Designing a nanobody against a bacterial antitoxin

A histidine, one of two side by side in a loop, marks our site on a bacterial antitoxin. Its ring can both hydrogen-bond and pack against other side chains. Nearby lie further loops and some helical surface.

The target sequence is: MRINWQNYISIDPEIHHGEPCISGTRIPVSMIVGSVADGMSFDEIIDSYPQLKKESVQAALAYAADVVRHDVFLPLAG

The starting nanobody is: DVQLVESGGGLVQPGGSLRLSCAYSGSIGRFAVMDWYRQAPGKERELVAGISIYSYSYADSTNYADSVKGRFTISRDSAKNTVYLQMNSLKPEDTAVYYCNADAPRRGDFYDYWGQGTQVTVSS

This is the structural model for those sequences.
Amino acid sequence: MRINWQNYISIDPEIHHGEPCISGTRIPVSMIVGSVADGMSFDEIIDSYPQLKKESVQAALAYAADVVRHDVFLPLAG
Amino acid sequence: DVQLVESGGGLVQPGGSLRLSCAYSGSIGRFAVMDWYRQAPGKERELVAGISIYSYSYADSTNYADSVKGRFTISRDSAKNTVYLQMNSLKPEDTAVYYCNADAPRRGDFYDYWGQGTQVTVSS
Repeated sequence: MRINWQNYISIDPEIHHGEPCISGTRIPVSMIVGSVADGMSFDEIIDSYPQLKKESVQAALAYAADVVRHDVFLPLAG
Repeated sequence: DVQLVESGGGLVQPGGSLRLSCAYSGSIGRFAVMDWYRQAPGKERELVAGISIYSYSYADSTNYADSVKGRFTISRDSAKNTVYLQMNSLKPEDTAVYYCNADAPRRGDFYDYWGQGTQVTVSS
């Protein structure tokens, strides 16, 4: 079943100035996605941040995929 | 643990400039928020400027209190592990102890770390 990231991610201006985080934690989505990009497995990420579940990591990736597809317009000339 | 050391404070005339430095030691990990706060005598500590640092970011995200917007600029030099606060057009109201703060990862969570502060005095 595809995870609904809206159930796992929140934005609170009092937490990291509004950085998207896993709900109930101060752990930013960007940090989870970056960990996967660095080659960490889901189990390794959860071992480092035991507040997270497998669903948390899946939600972070689903959120990032949605952002990339819908919300990012980058200048080609940089 | 992260250790923070502020420097660059001092006495300056109104309209003058100062550049504060916050050198950090230890690992701030992949993501951290570093902020400058200030506290004038008898007042609460207040946020002045913040910078979100992320290892994959092309540009850091910055924010400012309304009272300093346009006059102060936060930046960093990752090679020197230092965050700067460039303070221009200084006013007597900017007189305060300025504190560096880091909200950075450590063993499964994020923790606030504080420097000891540096005094800025704006007086004729």

All structures and binding changes here are computational predictions, and none has been observed experimentally. Numbering runs sequentially along each chain, without an antibody scheme. Substitutions are always in the binder, and each mutant is built on and compared with the incumbent, the best design so far.

1. The binder bearing Ser55 to Tyr, Pro105 to Trp and Gly108 to Ser is predicted to outperform the starting design by a wide margin. In CDR3, Pro105 only grazes target Tyr49, whereas tryptophan lies against target Ile27, Met31 and Tyr49, a hydrophobic patch that plausibly suits its broad ring. Ser108 gives up a backbone hydrogen bond with target Ser48, keeps one to Gln51 and meets Pro50. Tyr55 brushes target Asp38. Credit cannot be divided, and all three substitutions are carried forward.

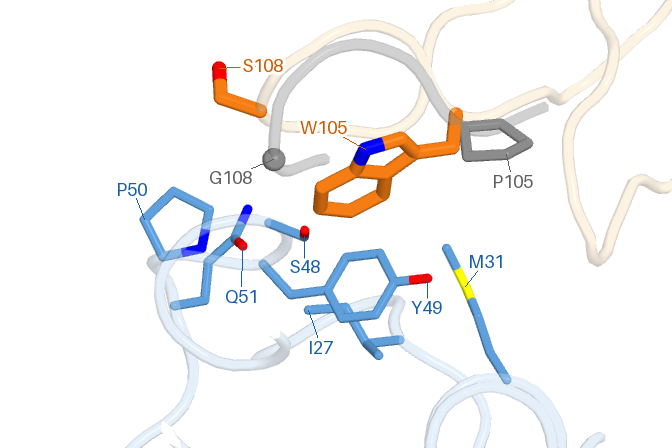
Gly108 to Ser and Pro105 to Trp near target Ile27, Met31, Tyr49 and Gln51, with old side chains gray, new ones orange and target residues blue. These views use one predicted model apiece and draw its polar contacts as dashes; only those that persist from model to model count as bonds in the text.

2. Due to Arg30 to His, Asp35 to Glu and Tyr56 to Phe, the modelled interaction is severely undermined. In the incumbent, Arg30 forms a salt bridge with target Asp38, Tyr56 hydrogen-bonds to the same residue, and Asp35 bonds to target His17. The mutant cannot be placed reliably, so we cannot tell which change matters.

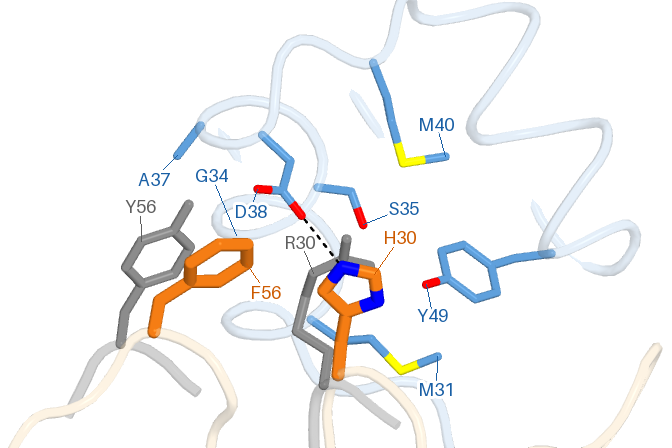
Arg30 to His and Tyr56 to Phe near target Gly34, Ser35 and Asp38.

3. The predicted affinity of the mutant with Val33 to Lys, Met34 to Phe, Trp105 to Pro and Ser108 to Gly comes out far behind the incumbent's. No dependable binding arrangement emerges. Removing the tryptophan and putting a charge where Val33 meets target His16 are both plausible causes.

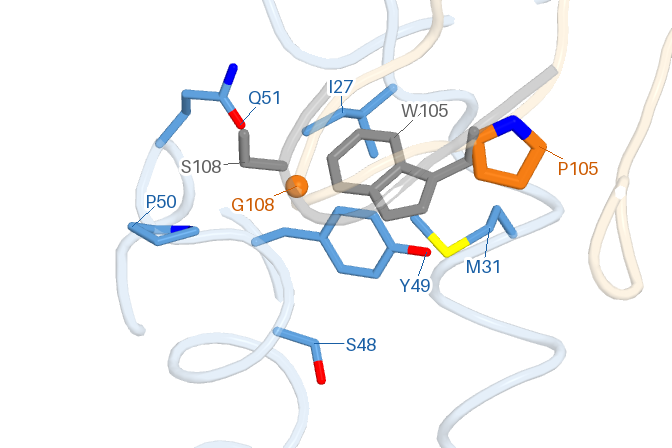
Trp105 to Pro and Ser108 to Gly near target Ile27, Met31, Tyr49 and Gln51.

4. In the presence of Arg30 to Ser, Asp35 to Asn, Ser52 to Ile and Tyr111 to Val, predicted binding appears enhanced. Ser30 makes no lasting contact, so the arginine's salt bridge to target Asp38 is dispensable in this combination. Asn35 keeps the hydrogen bond to target His17. Ser52 only skims that histidine, while Ile52 rests against target Glu19, perhaps adding buried surface. Position 111 stays clear of the target. This mutant becomes the incumbent.

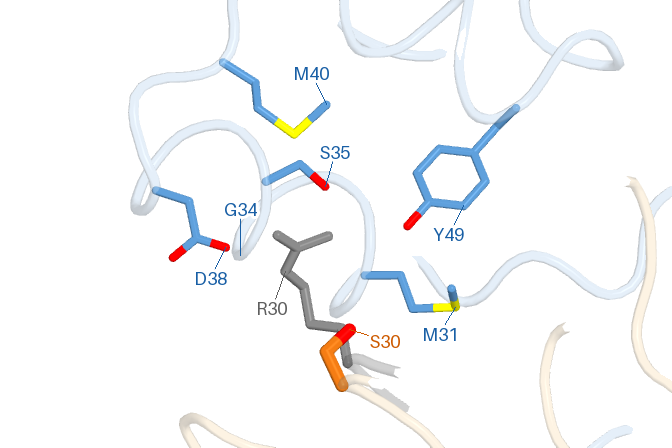
Arg30 to Ser near target Ser35, Asp38 and Tyr49.

5. The binder bearing Phe31 to Tyr and Tyr54 to Thr is predicted to underperform the incumbent. In CDR1, Phe31 sits among target His16, Glu19, Pro28 and Met31; tyrosine keeps these neighbours except Glu19. In CDR2, Tyr54 lies against target Ser30 and hydrogen-bonds to its backbone, and threonine seems too short to do either.

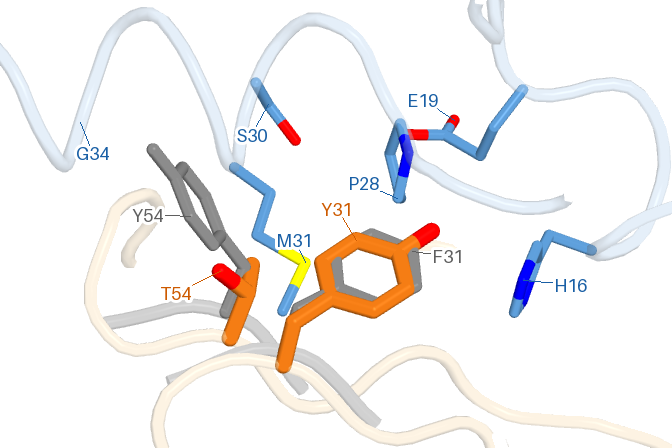
Phe31 to Tyr and Tyr54 to Thr near target His16, Glu19, Pro28 and Ser30.

6. Due to Ser108 to Tyr and Asp109 to Gly, the computed interaction is greatly weakened. The backbone hydrogen bond from position 108 to target Gln51 disappears, leaving only glancing contacts. Gly109 loses the aspartate's faint touch on target Arg26 and Gln51, and binder Phe31 leaves target Glu19. A bulky ring beside a flexible glycine may reshape CDR3.

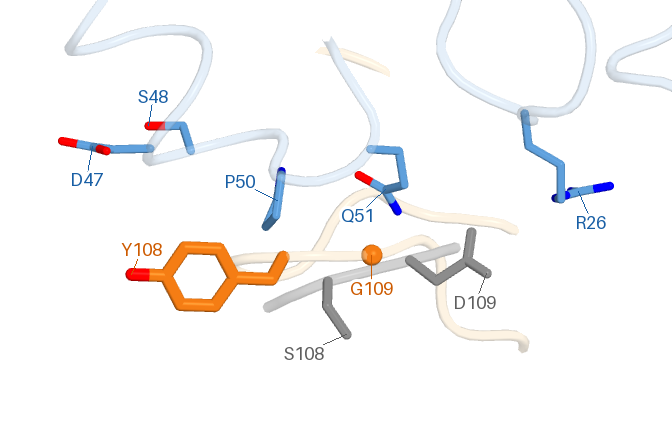
Ser108 to Tyr and Asp109 to Gly near target Arg26, Pro50 and Gln51.

7. With Tyr56 to Asn, Trp105 to Pro and Asp109 to Glu, predicted affinity falls far behind the incumbent's. Tyr56 covers target Gly34, Ala37 and Asp38 on the helix and hydrogen-bonds to the aspartate; asparagine does none of this. Pro105 retains only target Met31, and Glu109 has no steady partner. Losing both aromatic rings probably explains much of the drop.

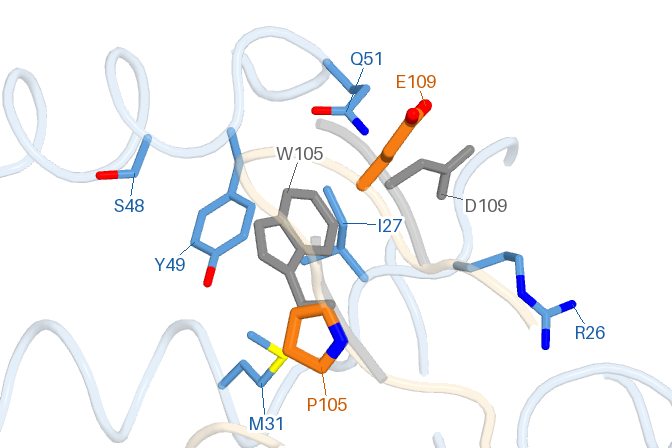
Trp105 to Pro and Asp109 to Glu near target Arg26, Ile27, Met31 and Tyr49.

8. In the presence of Met34 to Phe and Tyr58 to Asn, modelled binding appears enhanced. Neither position holds a steady contact with the target before or after, so contacts do not explain the gain. An effect on the binder's own loops is possible. Both substitutions pass into the new incumbent.

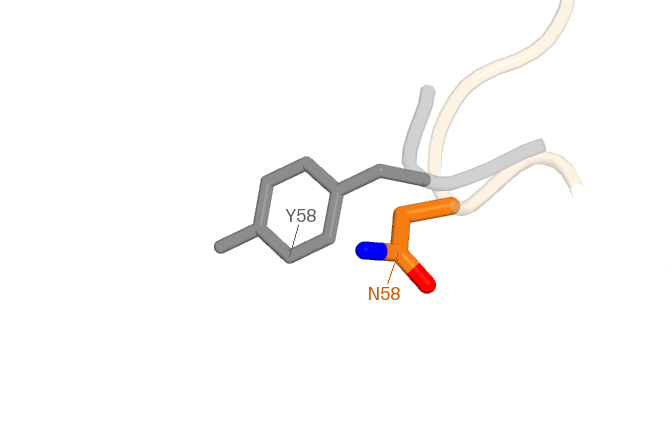
Tyr58 to Asn, with no target residue close enough to draw.

9. The binder bearing Gly50 to Leu and Tyr55 to Gln is predicted to underperform the incumbent badly. Leucine presses on target His17, which glycine merely skirts, but binder Asn35 loses its hydrogen bond to that histidine and Tyr56 leaves target Ala37. Gln55 grazes target Asp38 as tyrosine does. Added bulk may crowd the histidine out of position.

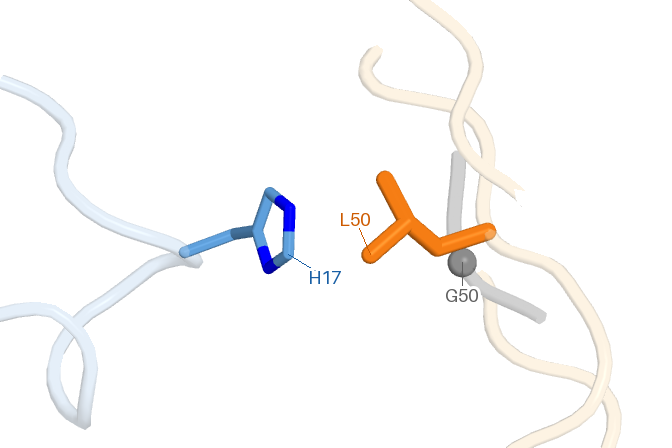
Gly50 to Leu beside target His17.

10. Due to Phe31 to Tyr and Trp105 to Pro, the predicted interaction is heavily undermined. Tyr31 again misses target Glu19, and proline keeps none of the tryptophan's hydrophobic contacts. Binder Tyr54 now reaches target Met31, apparently without making up the loss.

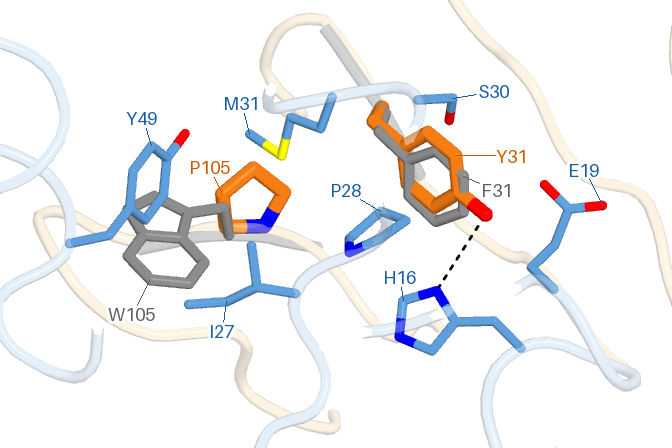
Phe31 to Tyr and Trp105 to Pro near target Glu19, Ile27, Met31 and Tyr49.

11. The computed affinity of the mutant with Phe31 to Leu and Tyr54 to His comes out far behind the incumbent's. Its position on the target is too uncertain to read contacts from. Both replacements are smaller, so they may underfill the surfaces around target Pro28 and Ser30.

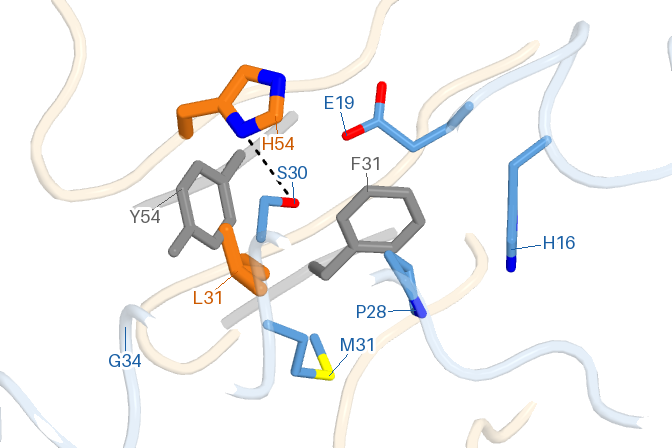
Phe31 to Leu and Tyr54 to His near target His16, Pro28, Ser30 and Met31.

12. In the presence of Phe31 to Tyr, Gly50 to Asp and Arg107 to Asn, predicted binding appears sharply diminished. Tyr31 once more lacks the contact with target Glu19, while position 107 brushes target Ser48 either way. Asp50 gains packing and a hydrogen bond with target His17. A new bond need not help, since burying a carboxylate means stripping away its water.

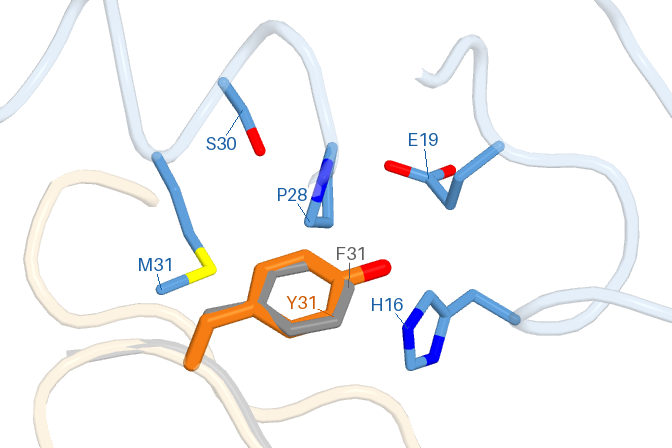
Phe31 to Tyr near target His16, Glu19, Pro28 and Met31.

13. The binder bearing Tyr54 to Leu and Phe110 to Leu is predicted to do far worse than the incumbent, and yields no trustworthy complex. Phe110 ordinarily nestles among target His16, Arg26, Pro28 and Met31. Leucine is hydrophobic too, but offers neither that flat ring nor the hydroxyl available to Tyr54 at target Ser30.

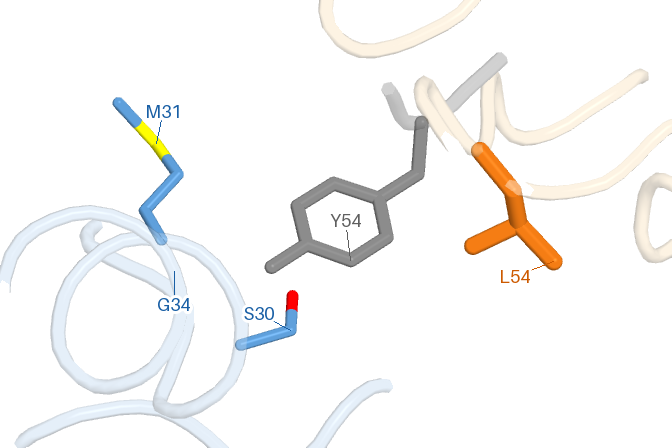
Tyr54 to Leu near target Ser30, Met31 and Gly34, with the mutant laid onto the incumbent's pose.

14. Due to Asn35 to Arg, Gly50 to Phe, Tyr54 to Ser and Tyr56 to Phe, the modelled interaction is undermined. Arg35 still bonds to target His17 but brings its positive charge close to target Arg26. Phe50 also leans on the histidine, while binder Asn63 loses touch with it. Ser54 scarcely reaches target Ser30. Phe56 keeps only target Gly34, suggesting that the tyrosine hydroxyl helps hold the ring along the helix.

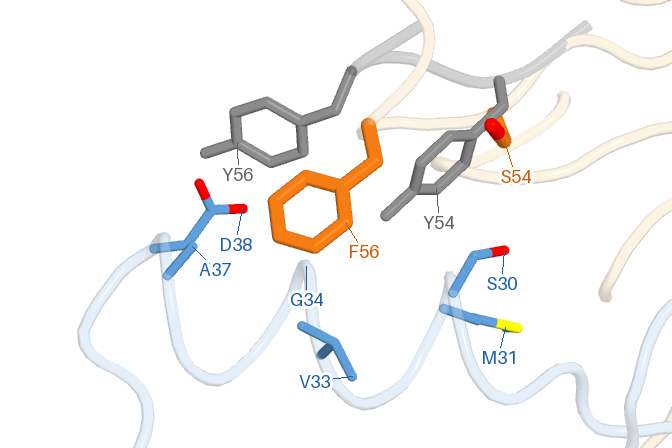
Tyr56 to Phe and Tyr54 to Ser near target Ser30, Gly34, Ala37 and Asp38.

15. With Ala104 to Val, Trp105 to Pro and Ser108 to Gly, predicted affinity trails the incumbent's by a long way. Position 104 has no steady contact in either form. Gly108 restores the backbone hydrogen bond with target Ser48, but Pro105 touches only target Met31. The recovered bond seems a poor exchange for the tryptophan's packing.

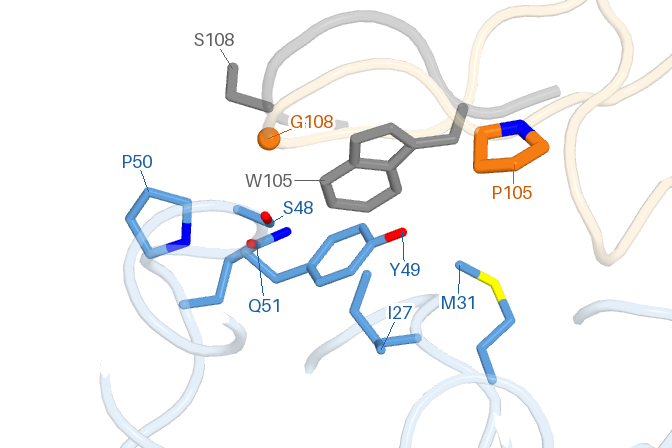
Trp105 to Pro and Ser108 to Gly near target Met31, Ser48, Tyr49 and Gln51.

16. In the presence of Tyr54 to Phe, Asp103 to Ile and Arg107 to Ile, computed binding appears greatly diminished. No credible placement is found. Isoleucine cannot form the salt bridge that Asp103 makes with target Arg26, and Phe54 lacks the tyrosine hydroxyl. Either loss may outweigh altering Arg107, which only skims target Ser48.

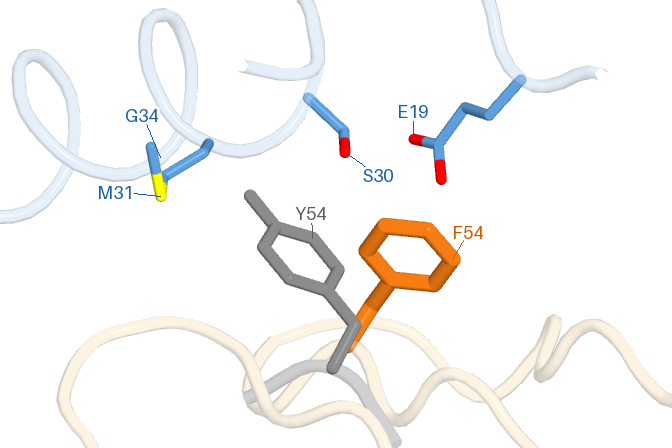
Tyr54 to Phe near target Glu19, Ser30 and Met31.

17. The binder bearing Phe31 to Tyr, Trp105 to Pro and Asp109 to Glu is predicted to fall far short of the incumbent. Tyr31 loses target Glu19, Pro105 just brushes target Tyr49, and Glu109 adds only a faint touch there. As in mutant 10, the uncovered hydrophobic patch is a likely contributor.

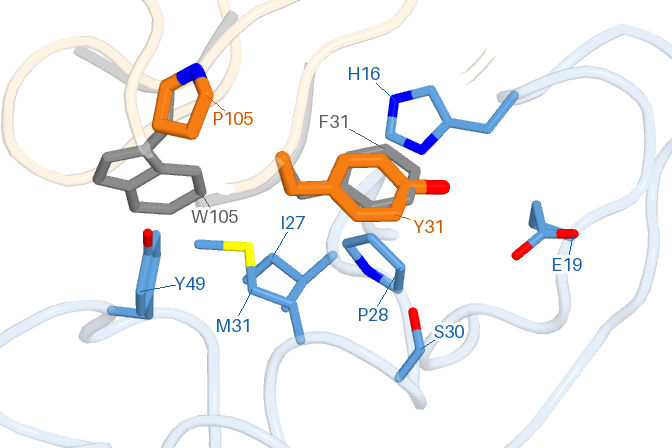
Phe31 to Tyr and Trp105 to Pro near target Glu19, Pro28, Met31 and Tyr49.

18. Due to Gly50 to Asp, Tyr55 to Asn and Tyr56 to Ser, the predicted interaction is weakened. Both shorter side chains at 55 and 56 lose contact with the target helix. Asp50 meets target His17 while binder Asn63 leaves it, and Tyr54 switches its hydrogen bond from target Ser30 to Glu19. CDR2 seems to settle differently.

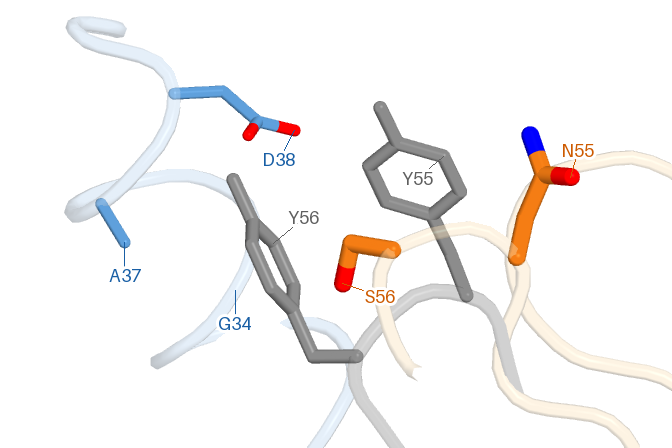
Tyr56 to Ser and Tyr55 to Asn near target Gly34, Ala37 and Asp38.

19. The modelled affinity of the mutant with Val33 to Thr, Tyr56 to Leu and Ser108 to Arg comes out far behind the incumbent's. New hydrogen bonds join Thr33 to target His16, Arg108 to the backbone of target Asp47, and Tyr55 to target Asp38. Yet Leu56 retains only target Gly34, and binder Phe31 leaves target Glu19. The extra polar contacts apparently do not compensate.

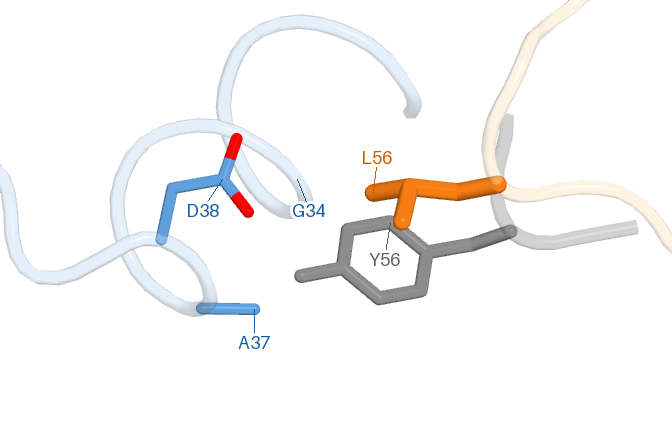
Tyr56 to Leu near target Gly34, Ala37 and Asp38.

The best design overall is mutant 8, which also carries the substitutions of mutants 1 and 4. It is predicted to bind far better than the starting nanobody, although its modelled interface is only moderately certain.

Its sequence is: DVQLVESGGGLVQPGGSLRLSCAYSGSIGSFAVFNWYRQAPGKERELVAGIIIYYYSNADSTNYADSVKGRFTISRDSAKNTVYLQMNSLKPEDTAVYYCNADAWRRSDFVDYWGQGTQVTVSS

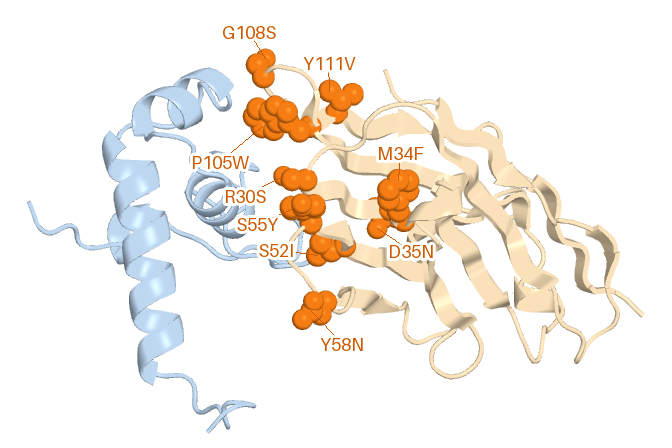
The final complex, with the target pale blue, the binder pale orange and side chains that differ from the start as orange spheres.

What does this target want from a binder? No substitution is tested alone, so the lessons rest on recurring patterns. The predictions favor an aromatic core around target Met31: Trp105 extending to target Ile27 and Tyr49, with Phe31 and Phe110 against target His16 and Pro28. Beside this core they favor tyrosines, whose rings pack and whose hydroxyls can bond, with Tyr54 at target Ser30 and Tyr56 along the helix to target Asp38.

The favored design also sets acidic Asp103 against target Arg26, hydrophobic Val33 and Ile52 against target His16 and Glu19, and small Ser108 where its backbone reaches target Gln51. Target His17 is held by polar Asn35 and framework residues Leu47 and Asn63, with Gly50 leaving it room.

The predictions argue against proline at binder position 105, tyrosine at 31, any of the tested replacements for Tyr54 and Tyr56, bulk at 108, and a side chain at 50. Throughout, they tend to favor keeping the aromatic packing over gaining hydrogen bonds at its expense.